Mutating a minibinder against UTP--glucose-1-phosphate uridylyltransferase

The target was UTP--glucose-1-phosphate uridylyltransferase from Pentapetalae.

Target sequence, possibly a single domain of the enzyme: MPPVLDNVFGVSVPESRFLPLDATSDLLLLQSDLYTCREGVLTRNPARTNPLNPVIDLGPEFEKFGDFQSRFRSIPSIIELDSLMVRGDVWFGANITLKGQVTIAAKPGLKLEISDGVTIENKV

Starting sequence of the 94-residue binder: SKISDEKLKQIMIKIITKLLIFIEDNGGKISKKDIEKIYEEELKKNGIKEYVEEKGKRKKSKEVKKLISLFIQVFKNPISEYIKEIFKFFKKSN

Computed backbone of the complex, before any changes:
């Protein structure tokens, strides 16, 4: 793994237009509603008022891009998200919304499925 | 029928995701041919012509120009050797 960037946790690029794409958390941000496209230009979604990206920590179950991809039926809306910490065997349904500071932890050895359409707000 | 900006973003994301998974599955390596195959297959799936004719010459289509622009923006500051190969591919295609 090339450690060219000086930080891996909470890669919050000040300009937020470019991601290193070394970690699945970066891919989540890119795939999310934080960005819109207009005439071949990728821009921040104006609906998000916070200039900083949310801090994303998905844990080891999401480390591989294939594992990451399979565990989301769709990427949650994160326009109002400040931080997300995931631990354990967590599987996300479709049309989920995450707001504020969110922690989702599966009990050891158990699978936790987050239902379609759920909004999770400030759950630590 | 026409490819919206949002659809182009989704196509770009699909390609990036496939490239990253391929690299992961291939020992952290990816060749120009691998990138080309994934990219061209996705264009074909979405009915995007890579080239159009203008004045008897082949030119990149409007959709491809937009996609290349998006890829360059995403990969502008490559950190790893495999990201550098992806950037080189799309930069050369510009």
């Amino acid at each position: 793994m090339p450690p060219v960037l000086d930080n891996v946790f909470g890669v919050s690029v000040p300009e937020s237009r470019f991601l290193p794409l070394d970690a699945t958390s970066d891919l989540l941000l890119l795939q999310s509603d934080l960005y819109t496209c207009r005439e071949g230009v990728l821009t921040r979604n104006p609906a998000r008022t916070n200039p900083l990206n949310p801090v994303i920590d998905l844990g080891p179950e999401f480390e591989k891009f294939g594992d990451f991809q399979s565990r989301f039926r769709s990427i949650p809306s994160i326009i109002e998200l400040d931080s997300l910490m995931v631990r354990g065997d967590v599987w996300f349904g479709a049309n989920i919304t995450l707001k504020g500071q969110v922690t989702i932890a599966a009990k050891p050895g158990l699978k936790l499925e987050i239902s379609d359409g759920v909004t999770i707000e400030n759950k630590v | 029928s026409k490819i919206s900006d949002e659809k182009l973003k989704q196509i770009m994301i699909k390609i990036i995701t496939k490239l990253l998974i391929f690299i992961e599955d291939n020992g952290g390596k990816i060749s120009k041919k691998d990138i080309e195959k994934i990219y061209e297959e996705e264009l074909k799936k979405n009915g995007i012509k890579e080239y159009v004719e203008e004045k008897g010459k082949r030119k990149k289509s409007k959709e491809v120009k937009k996609l290349i622009s998006l890829f360059i923006q995403v990969f502008k500051n490559p950190i790893s050797e495999y990201i550098k190969e992806i950037f080189k591919f799309f930069k050369k295609s510009n």

All structures and all changes in binding described here were computed predictions, not measurements.

Given K9A+T17F, the variant was expected to fall far short of its parent sequence, the starting design, in binding the target. In binder helix 1, Lys9 had hydrogen-bonded to the backbone of target Ser32 and Tyr35, and Thr17 to target Gln31. Neither new side chain could make such bonds, which may explain why the variant could not be placed reliably on the target.

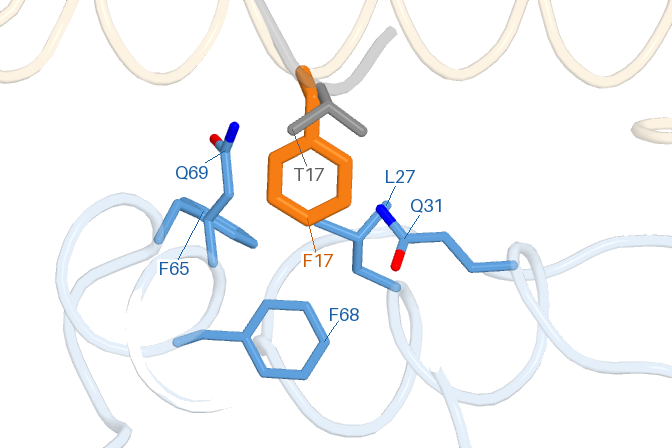
T17F laid onto the parent's pose near target Leu27, Gln31, Phe65 and Gln69, with the old side chain gray, the new one orange and target residues blue. The close-ups each come from a single predicted structure, whose polar contacts are dashed; the text goes by what most predictions agree on, which may be fewer bonds.

Predicted affinity after E53V+I79Y stood about level with that of the parent sequence. Binder position 53, in a strand, made no lasting target contact as either glutamate or valine. In a binder loop, Tyr79 lay against target Pro20 and Asp22 just as isoleucine had, so the larger ring found no new partner. Neither mutation was kept.

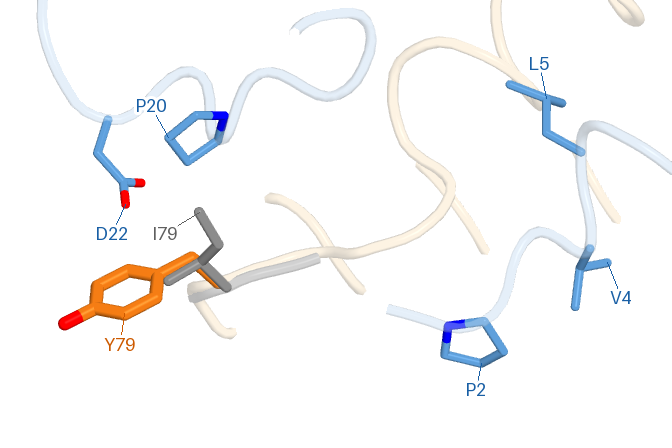
I79Y with target Pro2, Val4, Leu5, Pro20 and Asp22.

With Q73F+K76L in place, modelled binding fell sharply. Gln73, in binder helix 3, had hydrogen-bonded to the backbone of target Gly40 and Leu42. Phenylalanine rested against target Arg17, Val41 and Leu42 but could form neither bond. Binder Leu76 reached target Leu5, where lysine had made no steady contact. The added nonpolar contact apparently did not make up for the lost polar ones, and the pair was dropped.

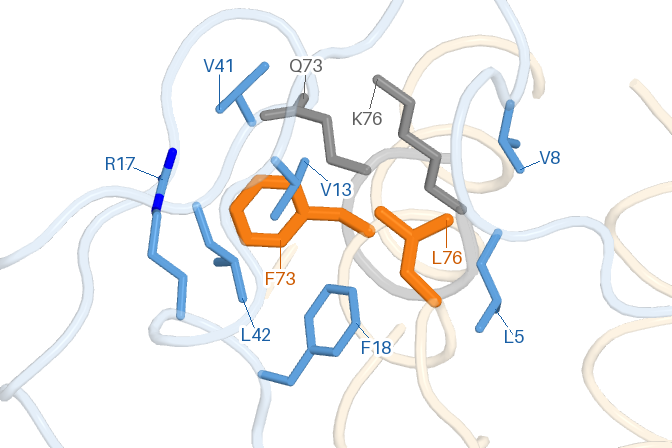
Q73F+K76L with target Leu5, Arg17, Phe18, Val41 and Leu42.

The interaction made by the L70M+I79K variant was predicted to gain strength over that of the parent sequence. Binder Met70 kept leucine's contacts with target Cys37, Gly40 and Leu42 but left Val41, while binder Lys79 met target Arg17 instead of Pro20 and Asp22. Binder Lys9, Met12 and Gln73 all closed onto target Leu42, although Gln73 lost its bond to target Gly40. Flexible methionine may have let both helices settle around that target leucine, but its effect was not separated from that of Lys79. Both mutations entered the parent sequence.

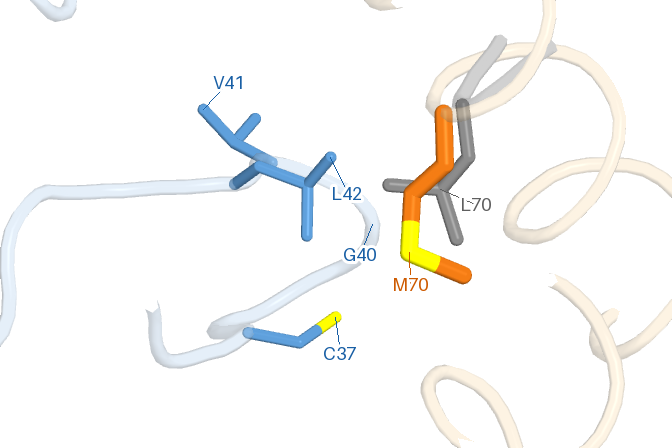
L70M with target Cys37, Gly40, Val41 and Leu42.

Given E24W, the variant was expected to bind far more weakly than the parent sequence. Binder Glu24 had lain against target Lys64 and Phe65 and hydrogen-bonded to the backbone of Phe65 and Gly66. These two residues begin a target helix, where exposed backbone NH groups generally welcome a carboxylate. Tryptophan could not fill that role and only grazed target Pro20 in a shifted pose. Binder Thr17 also lost target Gln31 and Gln69, and binder Leu20 lost target Leu27, suggesting that the glutamate held this stretch of helix 1 in place. Glu24 was retained.

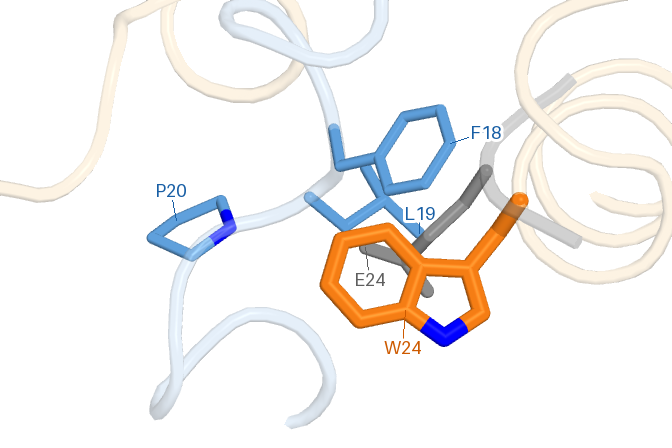
E24W with target Phe18, Leu19 and Pro20, the old binder laid onto the new pose.

Computed affinity after I13L+I21V stood roughly level with that of the parent sequence, which was left unchanged. Binder Leu13 kept the contact with target Gln31 and added Leu30, which binder Ile16 gave up. The shorter binder Val21 still touched target Phe65 but no longer Gly66. These conservative exchanges seemed to redistribute packing along helix 1 without improving it.

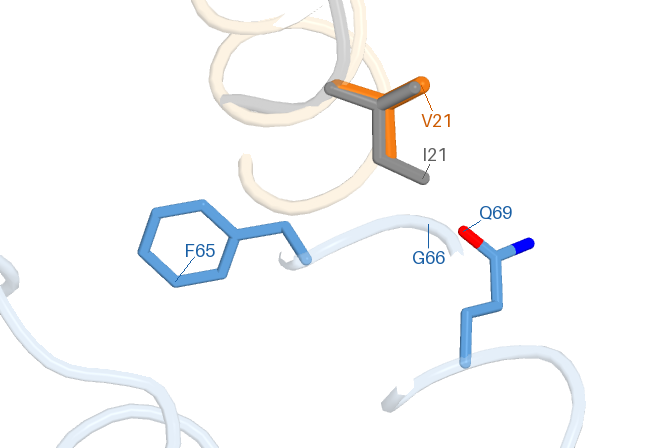
I21V with target Phe65, Gly66 and Gln69.

With E24A+N77D in place, predicted binding fell steeply. The binder adopted a different pose, in which its Ala24 merely brushed target Leu19, and its loop residue 77 lost a backbone hydrogen bond to target Arg17. Although N77D may have contributed, both a small and a large replacement for Glu24 had now accompanied a displaced binder, pointing to the missing carboxylate as a common cause. The variant was discarded.

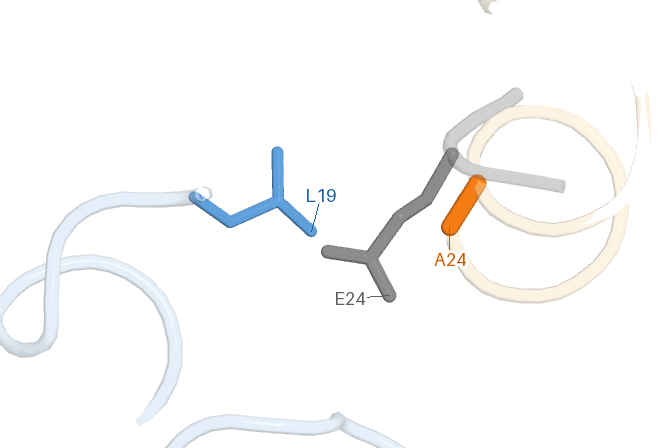
E24A with target Leu19, the old binder laid onto the new pose.

The modelled interaction of the S69F+P78E variant kept about the strength of the parent's. Binder position 69 traded a hydrogen bond to the backbone of target Gly40 for ring packing against Val41. Binder Glu78 reached target Pro20 but brought its negative charge near target Asp22, and the salt bridge from binder Lys66 to target Glu39 disappeared. Gains and losses may have cancelled, and the mutations were not adopted.

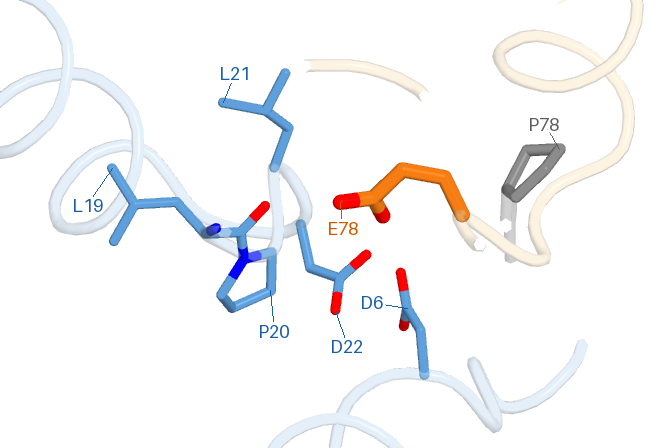
P78E with target Leu19, Pro20, Leu21 and Asp22.

Given I16V+P78A, the variant was expected to surpass the parent sequence in binding the target. Binder Ile16 had packed against target Leu30, whereas valine only skimmed target Leu21, Leu27 and Leu30. Binder position 78 exchanged a faint contact with target Arg17 for an equally faint one with Pro20. These contacts did not explain the gain, though removing proline may have let the loop relax. Both mutations were carried forward.

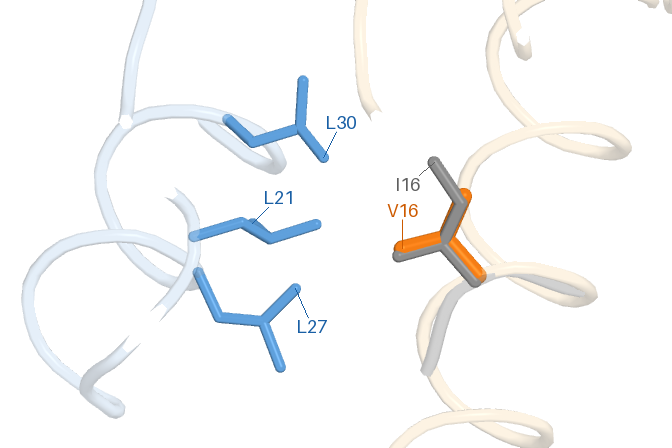
I16V with target Leu21, Leu27 and Leu30.

Predicted affinity after I13V+Q73M remained close to that of the parent sequence. Binder Val13 met target Gln31 as isoleucine had. Binder Met73 gave up glutamine's hydrogen bond to the backbone of target Leu42, but still lay against that residue and also reached target Phe18. The bond therefore seemed dispensable here, perhaps because a flexible nonpolar chain supplied packing in its place. Neither mutation was kept.

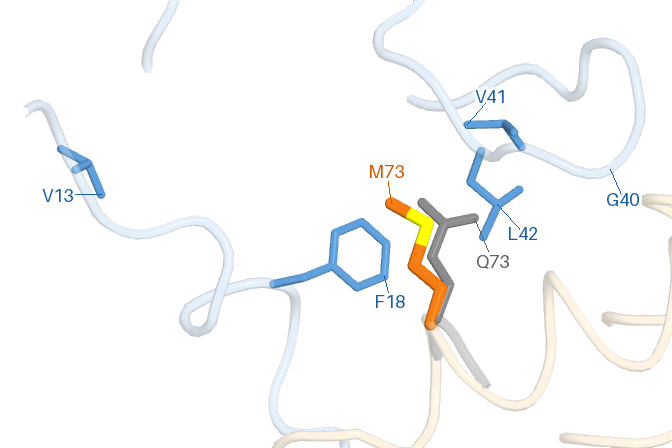
Q73M with target Phe18, Gly40, Val41 and Leu42.

With V16E+E24Y in place, computed binding fell drastically, and no dependable pose emerged. In the parent's arrangement, binder Glu16 would have put a charge beside target Leu21, Leu27 and Leu30, while binder Tyr24 would have lacked the carboxylate suited to the backbone of target Phe65 and Gly66. Either change could have been costly, and both were rejected.

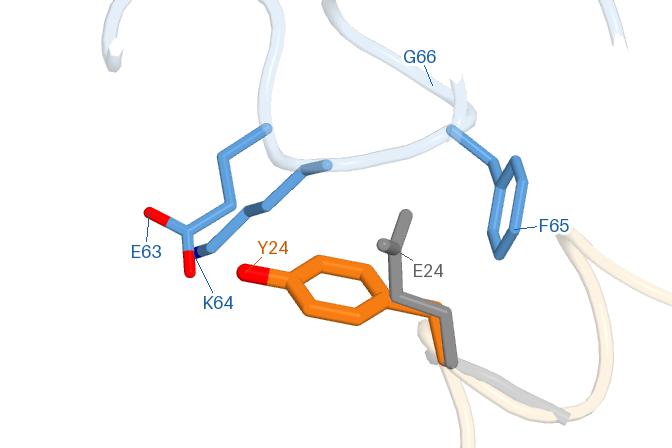
E24Y laid onto the parent's pose, with target Glu63, Lys64, Phe65 and Gly66.

The interaction made by the M70L+K79Y variant was predicted to lose strength against that of the parent sequence. Restoring binder Leu70 brought back its contact with target Val41, and binder Gln73 regained target Gly40 and Val41 at the expense of packing against Leu42. Binder Lys79, which by now lay against target Asp22, gave way to a tyrosine with no stable partner. The loss could have arisen in the helix, the loop or both, and Met70 and Lys79 stayed.

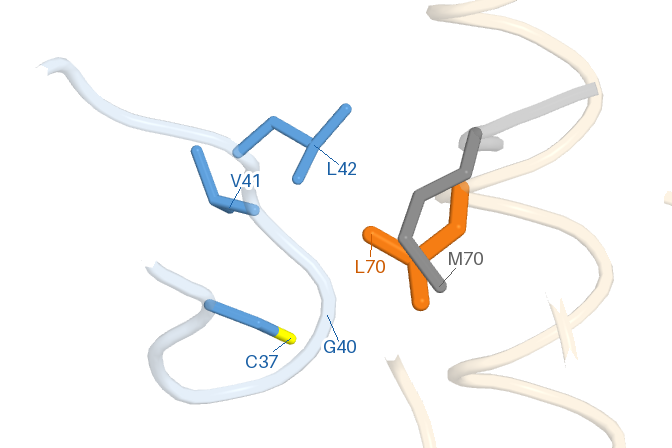
M70L with target Cys37, Gly40, Val41 and Leu42.

Given I23G, the variant was expected to bind more tightly than the parent sequence. Position 23, in binder helix 1, had no steady contact with the target before or after, so the effect was presumably indirect. Binder Met12 gained target Leu30, and the backbone of binder Lys79 and Ser80 formed hydrogen bonds to target Asp22, while binder Glu24 lost its bond to target Gly66 but kept that to Phe65. Glycine usually destabilizes a helix, but here removing the side chain may have let the binder seat itself a little differently. The mutation joined the parent sequence.

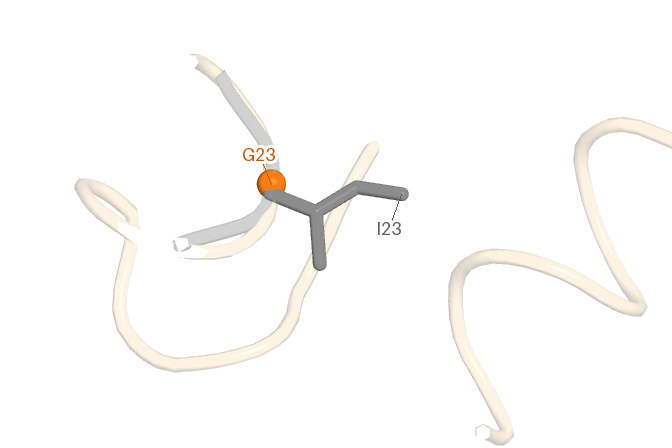
I23G, with no target residue near enough to be drawn.

Modelled affinity after M12F+F75A stood below that of the parent sequence. Binder Met12 had spanned target Leu30 and Leu42, whereas the rigid phenylalanine reached only Leu42. Trimming binder Phe75 to alanine removed its contact with target Leu21, and neighboring Val74 lost target Leu30. Thinner coverage of these target leucines was a likely cause, and the pair was set aside.

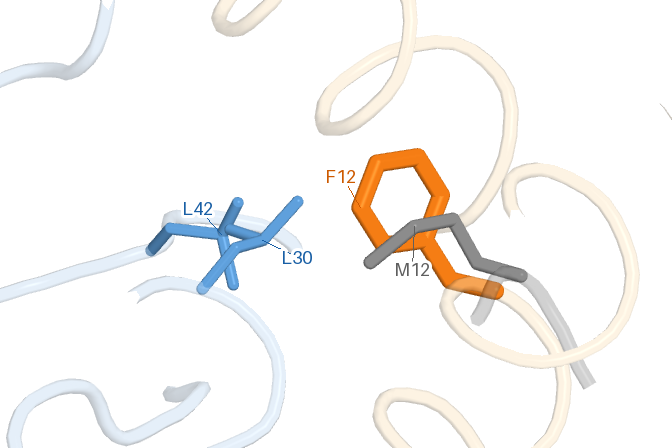
M12F with target Leu30 and Leu42.

With V74Y in place, predicted binding fell. Binder Tyr74 touched target Leu21 and Leu30, as valine had, but its surroundings changed. Binder Met12 lost target Leu42 and binder Leu20 lost target Leu21, even as binder Ile13 and Val16 gained target Leu30. The bulky, hydroxyl-bearing ring probably disturbed a nonpolar cluster that valine already fitted, and Val74 was retained.

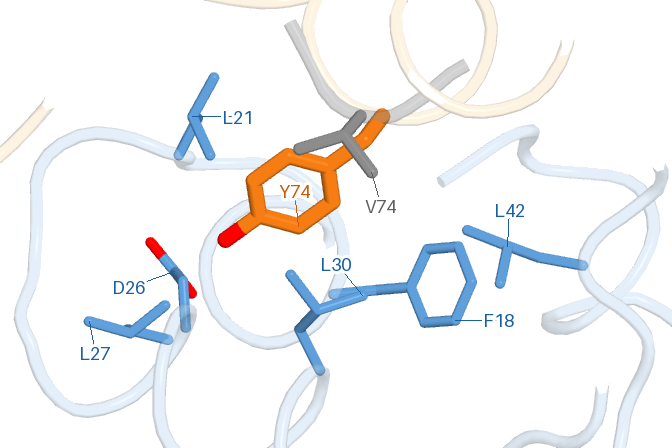
V74Y with target Phe18, Leu21, Leu27, Leu30 and Leu42.

The computed interaction of the T17R+F75L variant was weaker than that of the parent sequence. Binder Arg17 kept a hydrogen bond to target Gln31, added one to Gln69 and reached Leu27. However, binder Leu75 scarcely met target Leu21, on which phenylalanine had rested, and binder Met12 lost target Leu30 and Leu42. The extra polar bonding apparently did not offset the poorer hydrophobic packing, and neither mutation was adopted.

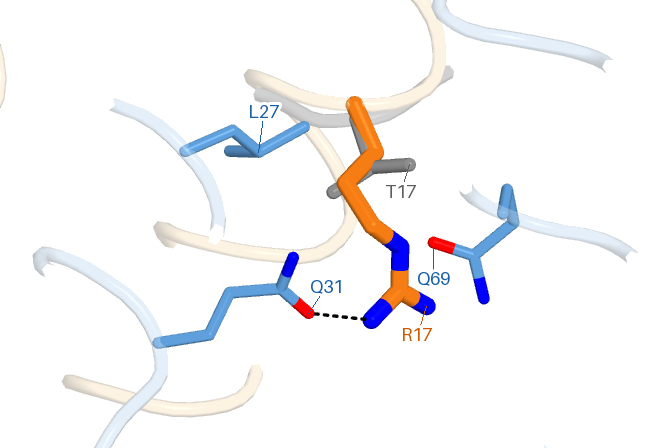
T17R with target Leu27, Gln31 and Gln69.

Given M70L+K79S, the variant was expected to roughly equal the parent sequence in binding. Binder Leu70 again picked up target Val41, while binder Met12 and Gln73 ceased to pack against target Leu42. Binder Ser79 preserved the backbone hydrogen bond to target Asp22 and added another through its hydroxyl, a good partner for a carboxylate. That bond may have balanced the lost packing. The parent sequence stayed as it was.

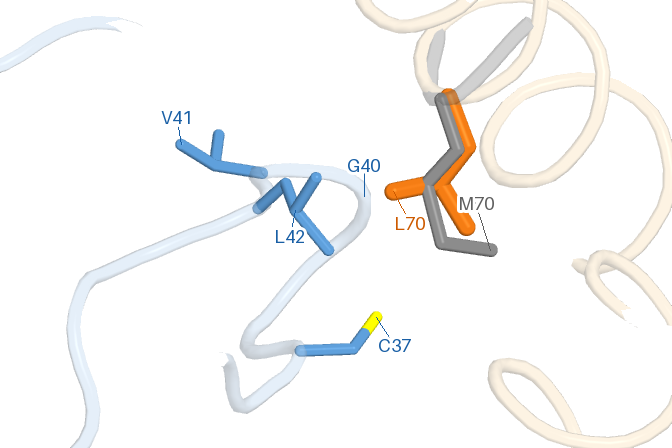
M70L beside target Cys37, Gly40, Val41 and Leu42.

Predicted affinity after K9I+V74L stood below that of the parent sequence. Binder Ile9 still touched target Cys37 but had no amino group to bond to the backbone of target Ser32 and Tyr35, and nearby binder Asp5 lost its hold on target Arg38 and Glu39. Binder Leu74 kept valine's partners, target Leu21 and Leu30. The lost contacts pointed toward position 9, although a cost from the larger residue at 74 could not be excluded. Both mutations were dropped.

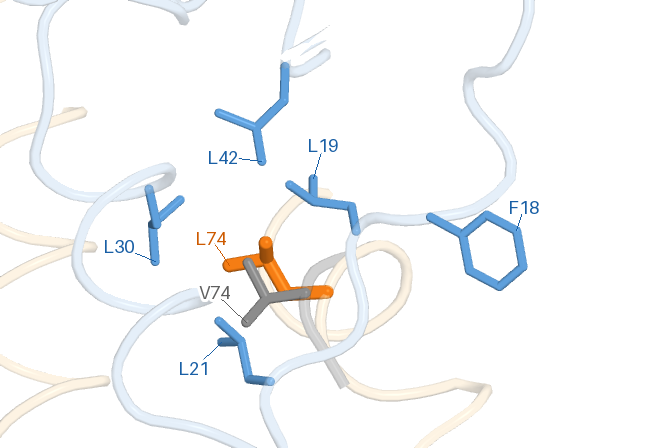
V74L with target Phe18, Leu21, Leu30 and Leu42.

The best design overall was therefore I16V+I23G+L70M+P78A+I79K. It was predicted to bind far better than the starting design, and its interface was modelled with confidence.

Final binder sequence: SKISDEKLKQIMIKIVTKLLIFGEDNGGKISKKDIEKIYEEELKKNGIKEYVEEKGKRKKSKEVKKLISMFIQVFKNAKSEYIKEIFKFFKKSN

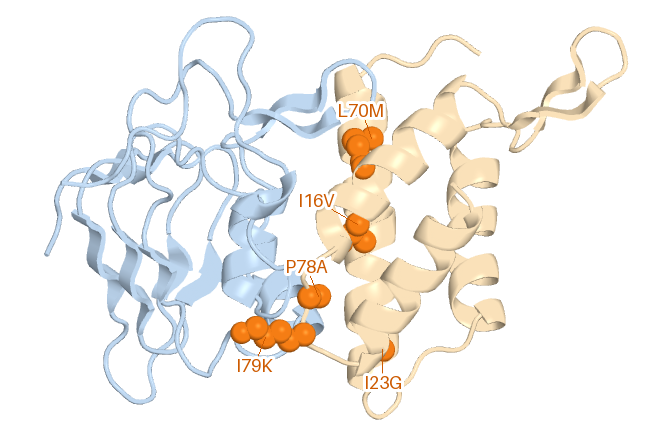
The whole final complex, with the target pale blue, the binder pale orange and the side chains that differ from the start as orange spheres.

The predictions favored a binder that covered target Leu21, Leu27, Leu30 and Leu42 with closely fitting nonpolar side chains. Binder Met12, Leu20, Met70, Val74 and Phe75 served this purpose, with flexible chains at 12 and 70, a compact one at 74 and an aromatic ring at 75. Around them, polar binder residues held mainly the target's backbone: Asp5 at target Glu39, Lys9 at target Ser32 and Tyr35, and above all Glu24 at target Phe65. Binder Thr17 bonded to target Gln31, and the binder's loop backbone at 79 and 80 to target Asp22. Binder positions 13, 21, 69 and 73 tolerated some substitution, and smaller residues at 16, 23 and 78 accompanied predicted gains, though only Gly23 was tested alone.

The predictions disfavored replacing the binder's carboxylate at 24 or placing a large ring at 74. On the less certain evidence of paired mutations, they also argued against removing the amino group at 9, introducing a charge at 16, placing phenylalanine at 73 or shrinking the ring at 75.